# Nanobody substitutions against a PTS sugar transporter subunit IIB

The starting design is a nanobody (VHH) that sits with CDR1 and CDR3 against a loop and the neighbouring helices of its target, PTS sugar transporter subunit IIB from Intestinibaculum porci. All structures and binding effects described here are computed, and none has been measured.

Target sequence: MIKIMLCCGAGMSSSLLVTKMQQAASDMNEDVEIWANPISEVVEHPEVDVILLGPQIQYAQKSTQKIVGKDIPVINIDFRSYGRMDGASVLKAALKAYRTIHE

Starting nanobody: QVQLQESGGGLVQSGGSLRLSCAASRNVIRRFTVGWYRQAPGNQRELVASITTGGITDYVDSVKGRFTISRDIAENTVYLQMNSLNPEDTAVYYCKGVWRLYDGDVEYWGKGTQVTVSS

Co-folded model of the target and the binder:
């Protein structure tokens, strides 16, 4: 089961995008766990396989990647996919990042 | 929440063997340097054996040749095989996992398991 954590900026709605991603995972028969946390909690989740950053905090990608190390890909959510709440596209990007470092 | 749980302790006669297990939640053993520590009454907690994320093991001199640390990434568990036990090995044994991060380590401790070696 691939564990995906979404971090969004304060006041941004992450719950809808998580729900859309969970629905896409069900539709694609992907075995995933998807949740959201503030970016400050990234060091509390050694179980995570992929970290997704919302558009408002994309500036944190390099520092977060450095902190957690190379085994946990940290990727920015595409701005257009975020605006459309396109859970399928966001999920596919997360899975690709995971599978790229594990194949 | 990440949790570590030790098991396999108990009462054993001198010269006997025990195998301790440290099971982790949430598939995290692959991310940790794991150590076994022990604490006898009135003493400080001391490192006994460790295994790095790369699988490199280390032991305190008093247990070399008698104890073996190993791990099973697929079962998310670390083991301590303890052979040729003597009464001086009597202690509470703790599992510690360390997640190394760029700006500091995060440590996790189990609750401990009692090992008692009788004469």
């Amino acid at each position: 089961m691939i564990k995906i954590m979404l971090c969004c900026g304060a006041g941004m709605s992450s719950s809808l995008l998580v729900t859309k991603m969970q629905q896409a995972a069900s539709d694609m028969n992907e075995d995933v766990e998807i949740w959201a946390n503030p970016i400050s909690e990234v060091v509390e989740h050694p179980e995570v396989d992929v970290i997704l950053l919302g558009p408002q905090i994309q500036y944190a990608q390099k520092s977060t990647q450095k902190i957690v190390g190379k085994d946990i890909p940290v990727i920015n959510i595409d701005f257009r996919s975020y605006g459309r709440m396109d859970g399928a596209s966001v999920l596919k990007a997360a899975l690709k990042a995971y599978r790229t470092i594990h194949e | 929440q990440v949790q570590l749980q030790e098991s396999g302790g108990g009462l054993v006669q001198s010269g006997g063997s025990l195998r301790l297990s440290c099971a982790a939640s949430r598939n995290v053993i692959r991310r940790f340097t794991v150590g076994w520590y022990r604490q006898a009454p009135g003493n400080q907690r001391e490192l006994v054996a460790s295994i790095t994320t790369g699988g490199i093991t280390d032991y305190v001199d008093s247990v070399k040749g008698r104890f073996t640390i190993s791990r099973d990434i697929a079962e998310n568990t670390v083991y301590l095989q303890m052979n040729s036990l003597n009464p001086e090995d009597t202690a509470v044994y703790y599992c510690k996992g360390v997640w190394r991060l760029y700006d500091g380590d995060v440590e996790y401790w189990g609750k401990g398991t009692q090992v008692t070696v009788s004469s």

Numbering is sequential along each chain, with no antibody scheme applied. The nanobody's V2, V28, F32, W99 and Y108 gather around target P46. In CDR1, R26, R30 and R31 form salt bridges with an acidic patch made of target E33, E47 and D49. In CDR3, L101 lies against target V43, and Y102 reaches target K66 and I67.

## Around the target's P46

The first variant, Y108->R, replaces a CDR3 tyrosine that rests on target P46. Predicted affinity is much lower, and the model cannot place the nanobody reliably. Aromatic rings stack well on proline, and a flexible, charged arginine is probably a poor substitute for that flat surface.

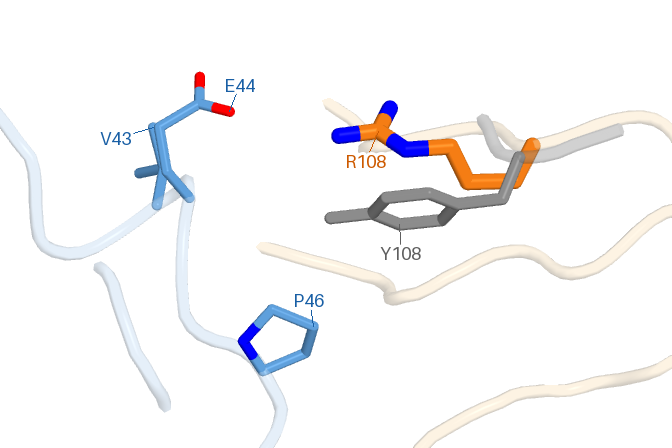
Y108->R near target V43, E44 and P46, with the old side chain in gray, the new one in orange and target residues in blue. Throughout, dashed lines are the polar contacts of just the one model drawn; the description keeps to bonds found in a majority of the models.

In CDR1, V28->L lengthens a side chain that touches target P46 and E47. This variant is a poorer predicted binder than the starting design. Leucine keeps those contacts, while nanobody R30 gains a hydrogen bond to the backbone of target E47 and nanobody R31 gains contact with target P46. The contacts therefore don't explain the loss, though a compact side chain branched near the backbone may fit the loop better.

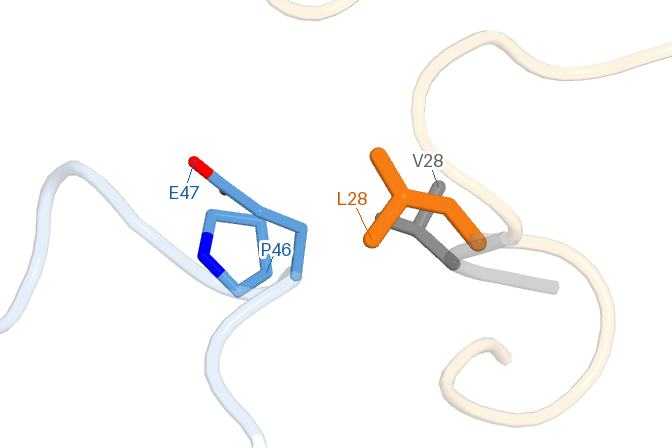
V28->L beside target P46 and E47.

## The V43 surface and the acidic patch

V106->R changes a CDR3 valine that only grazes target V43. The result is a predicted gain, and this becomes the best design so far. The arginine packs against that valine, probably because its long aliphatic stem spans a gap the shorter side chain could hardly cross.

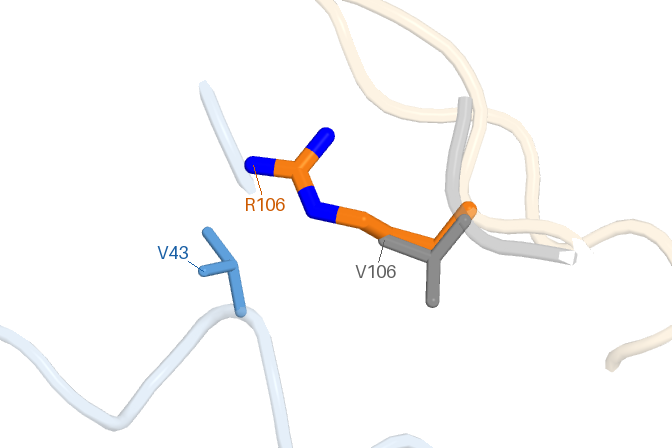
V106->R next to target V43.

R26->E reverses the charge of a CDR1 residue that, in this design, lies against target E47 and forms a salt bridge with it. Predicted affinity is about the same, and the substitution is not kept. The glutamate still touches target E47 but pairs with target K3, so a new ionic partner may make up for the lost one.

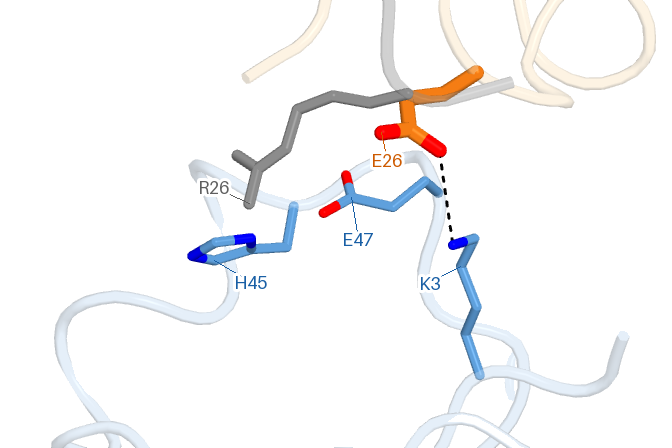
R26->E with target K3, H45 and E47.

The next variant combines F32->W and R106->Y, at nanobody positions that contact target P46 and V43, respectively. It brings a large predicted loss, with no dependable binding pose. The larger indole might crowd the proline, or the rigid tyrosine might not fit where arginine could bend, but the effects cannot be separated.

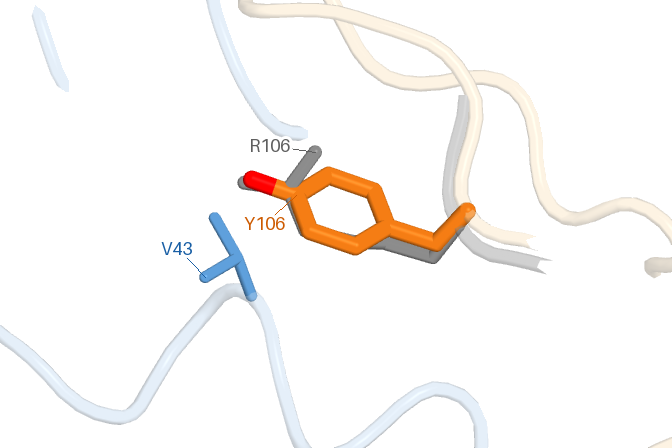
R106->Y near target V43, with the variant laid onto the earlier design's pose.

R26->N puts a short, neutral amide in place of the arginine paired with target E47. This is predicted to be harmless, though no improvement, so arginine stays. Asparagine touches target E47 without forming any salt bridge. Since positive, negative and neutral side chains all fare alike, charge seems to matter little at this position.

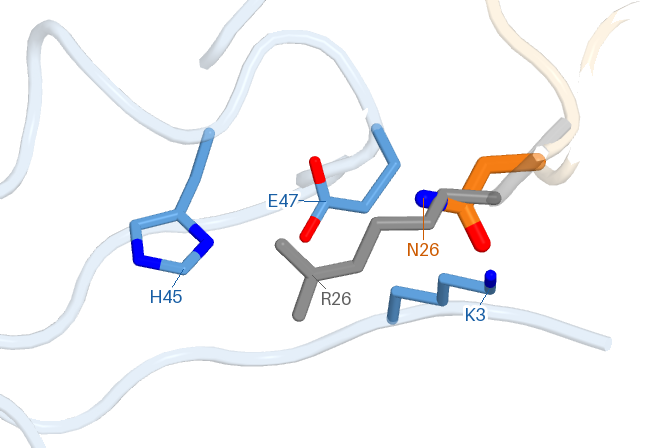
R26->N with target K3, H45 and E47.

R106->A cuts the nanobody side chain lying on target V43 down to a methyl group. The variant is a far poorer predicted binder, and its placement on the target is uncertain. With alanine faring badly, valine workable and arginine better, this position appears to reward reach toward the target.

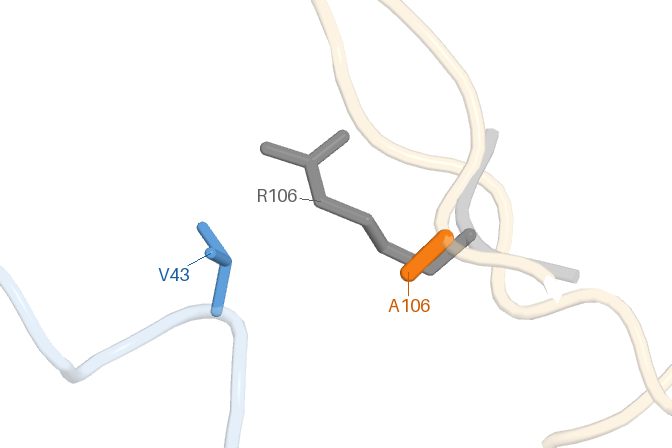
R106->A next to target V43.

L101->R replaces another CDR3 residue in contact with target V43. It is predicted to be very harmful and leaves no convincing model of the complex. The substitution brings a charge toward a hydrophobic stretch of target V43, I67 and V68, where shedding water would probably be costly. Arginine suiting nanobody position 106 does not mean it suits every position facing that valine.

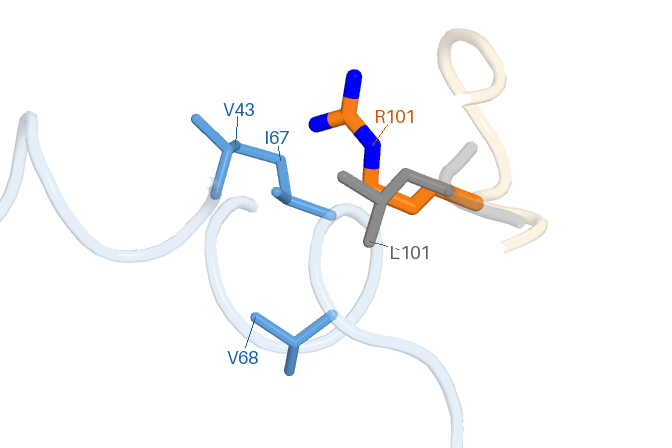
L101->R among target V43, I67 and V68.

## CDR1 and CDR3 along the P46 to D49 loop

R30->S, R31->K and F32->Y change consecutive CDR1 residues. Both arginines form salt bridges with target D49, and the phenylalanine sits on target P46. Nanobody R31 also hydrogen-bonds to the backbone of target P46 and V48 and touches target I72. Predicted affinity is far lower, and no trustworthy pose emerges. Serine cannot form a salt bridge, lysine lacks arginine's broad hydrogen-bonding head, and tyrosine adds a hydroxyl that needs a partner. Any of these could contribute.

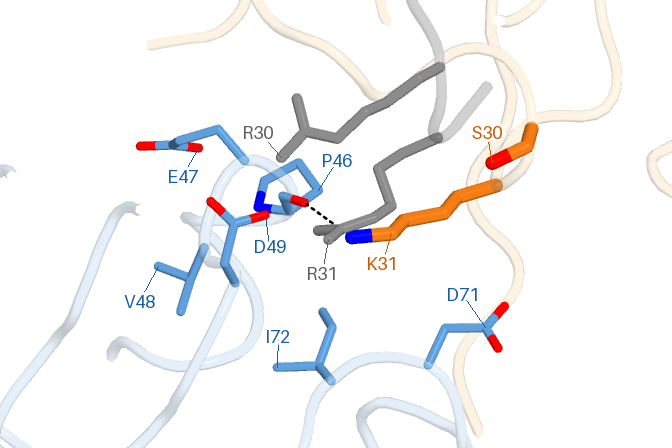
R31->K and R30->S facing target P46, E47, V48, D49, D71 and I72.

R31->N comes paired with Y108->I. The arginine makes the network just described, while the tyrosine only brushes target V43 and P46 in the best design so far. The pair gives a large predicted loss, and the binding mode is unresolved. Asparagine is uncharged and probably too short to reproduce the arginine's bonds, but the loss of the aromatic ring may matter as well.

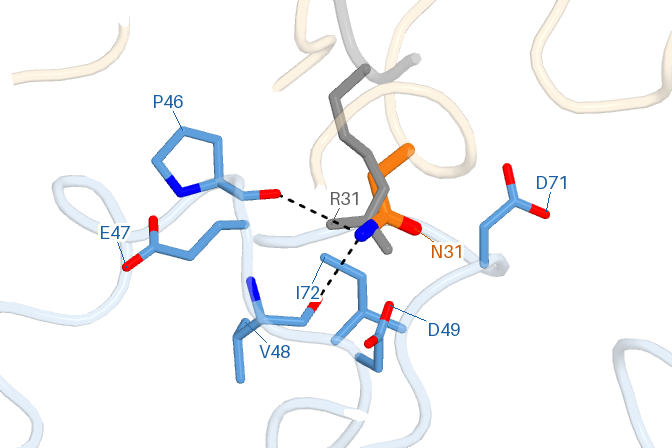
R31->N facing target P46, E47, V48, D49, D71 and I72.

W99->Y with Y108->D alters the CDR3 tryptophan spread across target V43, H45 and P46, along with that lightly touching tyrosine. This is a much poorer predicted binder, for which the model settles on no reliable arrangement. A smaller ring would cover less of the target, and aspartate would put a negative charge near target E44. Neither substitution is tested alone.

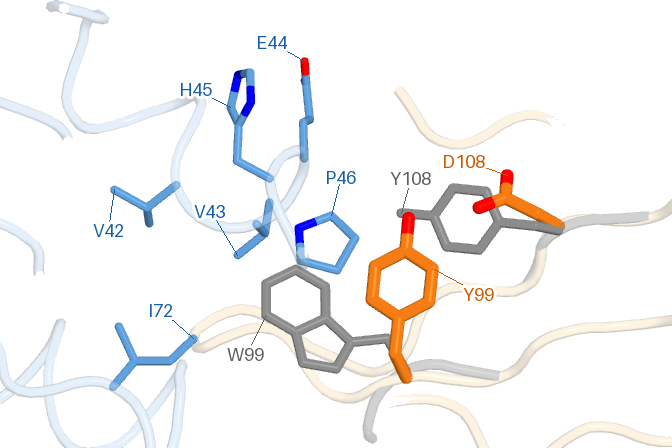
W99->Y and Y108->D, laid onto the earlier design's pose, near target V42, V43, E44, H45, P46 and I72.

L101->P and Y108->Q together replace the leucine on target V43 and the tyrosine skimming target V43 and P46. The combination is predicted to be strongly harmful, and where the nanobody would sit is unclear. Proline restricts the backbone and could distort CDR3, while glutamine gives up the ring. Every variant lacking nanobody Y108 has fared badly, but only the arginine substitution isolates that position.

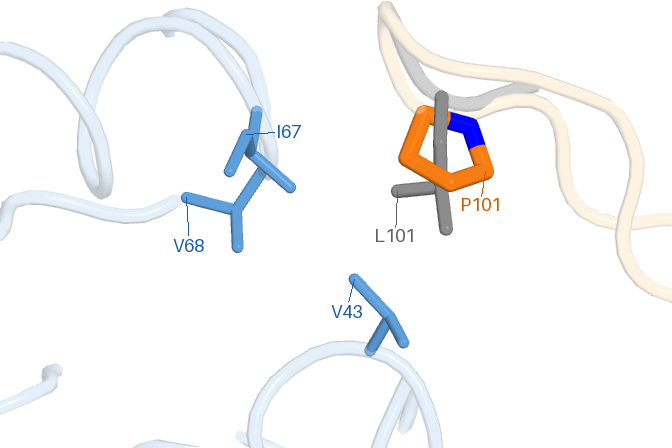
L101->P among target V43, I67 and V68.

## The rim of the interface and the K66 to I67 contact

R100->K and D103->G both fall in CDR3. The arginine has no lasting contact with the target, and the aspartate only just reaches target I67. Predicted affinity is higher, making this the best design so far. Neither new residue touches the target consistently, so contacts offer no explanation. Glycine might ease a turn in the loop or remove an awkward charge near the isoleucine, but the gain belongs to the pair.

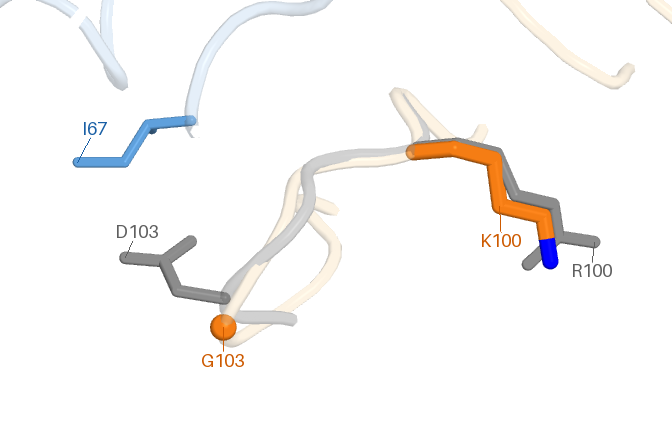
D103->G and R100->K, with target I67.

D58->K reverses a charge in CDR2, at a residue that makes no stable contact with the target. Predicted affinity is essentially unchanged, and the variant is not carried forward. The lysine also stays clear of the target, which probably explains the indifference.

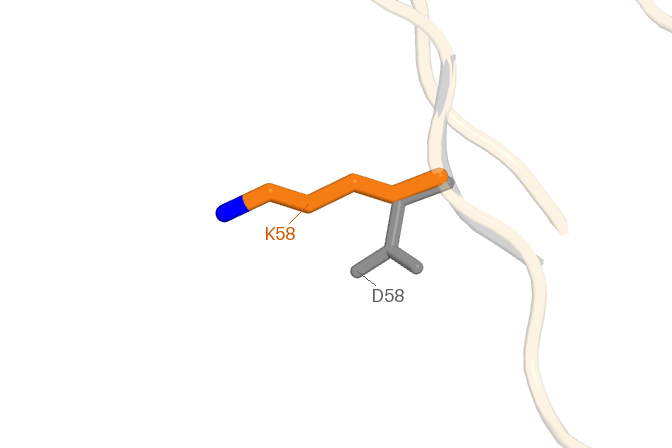
D58->K, with no target residue close enough to be drawn.

Another variant joins V28->T, G54->E and D58->K. Of the old residues, only the valine has steady contacts, with target P46 and E47. This is a better predicted binder and becomes the best design so far, with all three substitutions retained. Threonine keeps the valine's contacts, the CDR2 residues remain off the interface, and nanobody R26 regains the salt bridge to target E33 seen in the starting design. Unlike leucine, threonine preserves valine's compact, branched shape, and its hydroxyl may suit the polar surroundings. D58->K did little alone, but no single substitution can be given the credit.

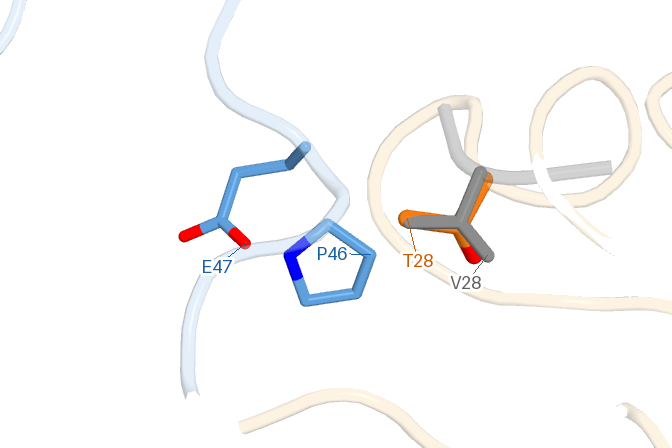
V28->T beside target P46 and E47.

Y102->F removes the hydroxyl from a CDR3 tyrosine that hydrogen-bonds to target K66, packs against target K66 and I67, and makes a backbone-to-backbone hydrogen bond with the latter. The substitution is predicted to be neutral, and tyrosine stays. Phenylalanine loses the bond to the lysine but keeps the packing and the backbone bond, suggesting that the hydroxyl adds little.

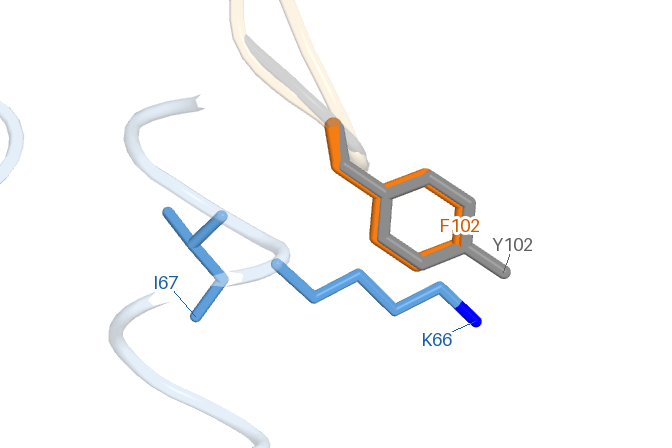
Y102->F against target K66 and I67.

## What this target wants from a binder

The best design overall carries V28->T, G54->E, D58->K, R100->K, D103->G and V106->R. Its predicted affinity is much higher than that of the starting design, and its interface is modelled with confidence.

Final nanobody: QVQLQESGGGLVQSGGSLRLSCAASRNTIRRFTVGWYRQAPGNQRELVASITTEGITKYVDSVKGRFTISRDIAENTVYLQMNSLNPEDTAVYYCKGVWKLYGGDREYWGKGTQVTVSS

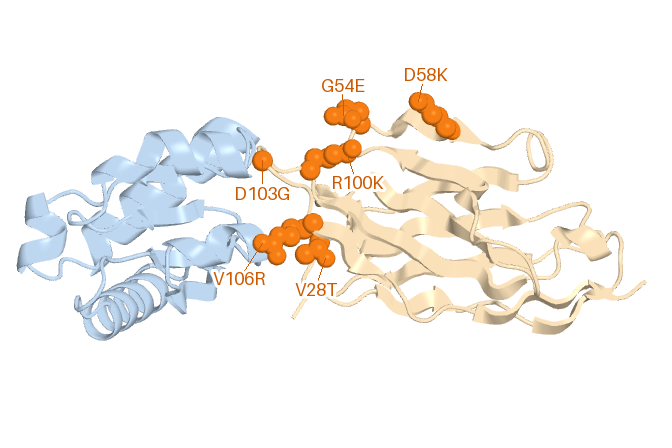
The whole final complex, with the target in pale blue, the nanobody in pale orange and side chains that differ from the start as orange spheres.

The predictions favor keeping aromatic cover over target P46. The clearest evidence is for nanobody Y108, while F32 and W99 are only changed in combinations. Facing target V43, they favor hydrophobic leucine at nanobody position 101 and a long side chain at 106, although R106 is not among the steady contacts in the final model.

At target D49 and the nearby backbone, the favored arrangement keeps nanobody R30 and R31, again on evidence from combined changes. Nanobody position 28 appears to prefer compact valine or threonine. Either tyrosine or phenylalanine serves at 102, and position 26 tolerates either charge or none.

The predictions argue against arginine at nanobody positions 101 and 108, alanine at 106 and leucine at 28. They favor preserving the core around target V43, P46 and D49 while varying the residues at its edge.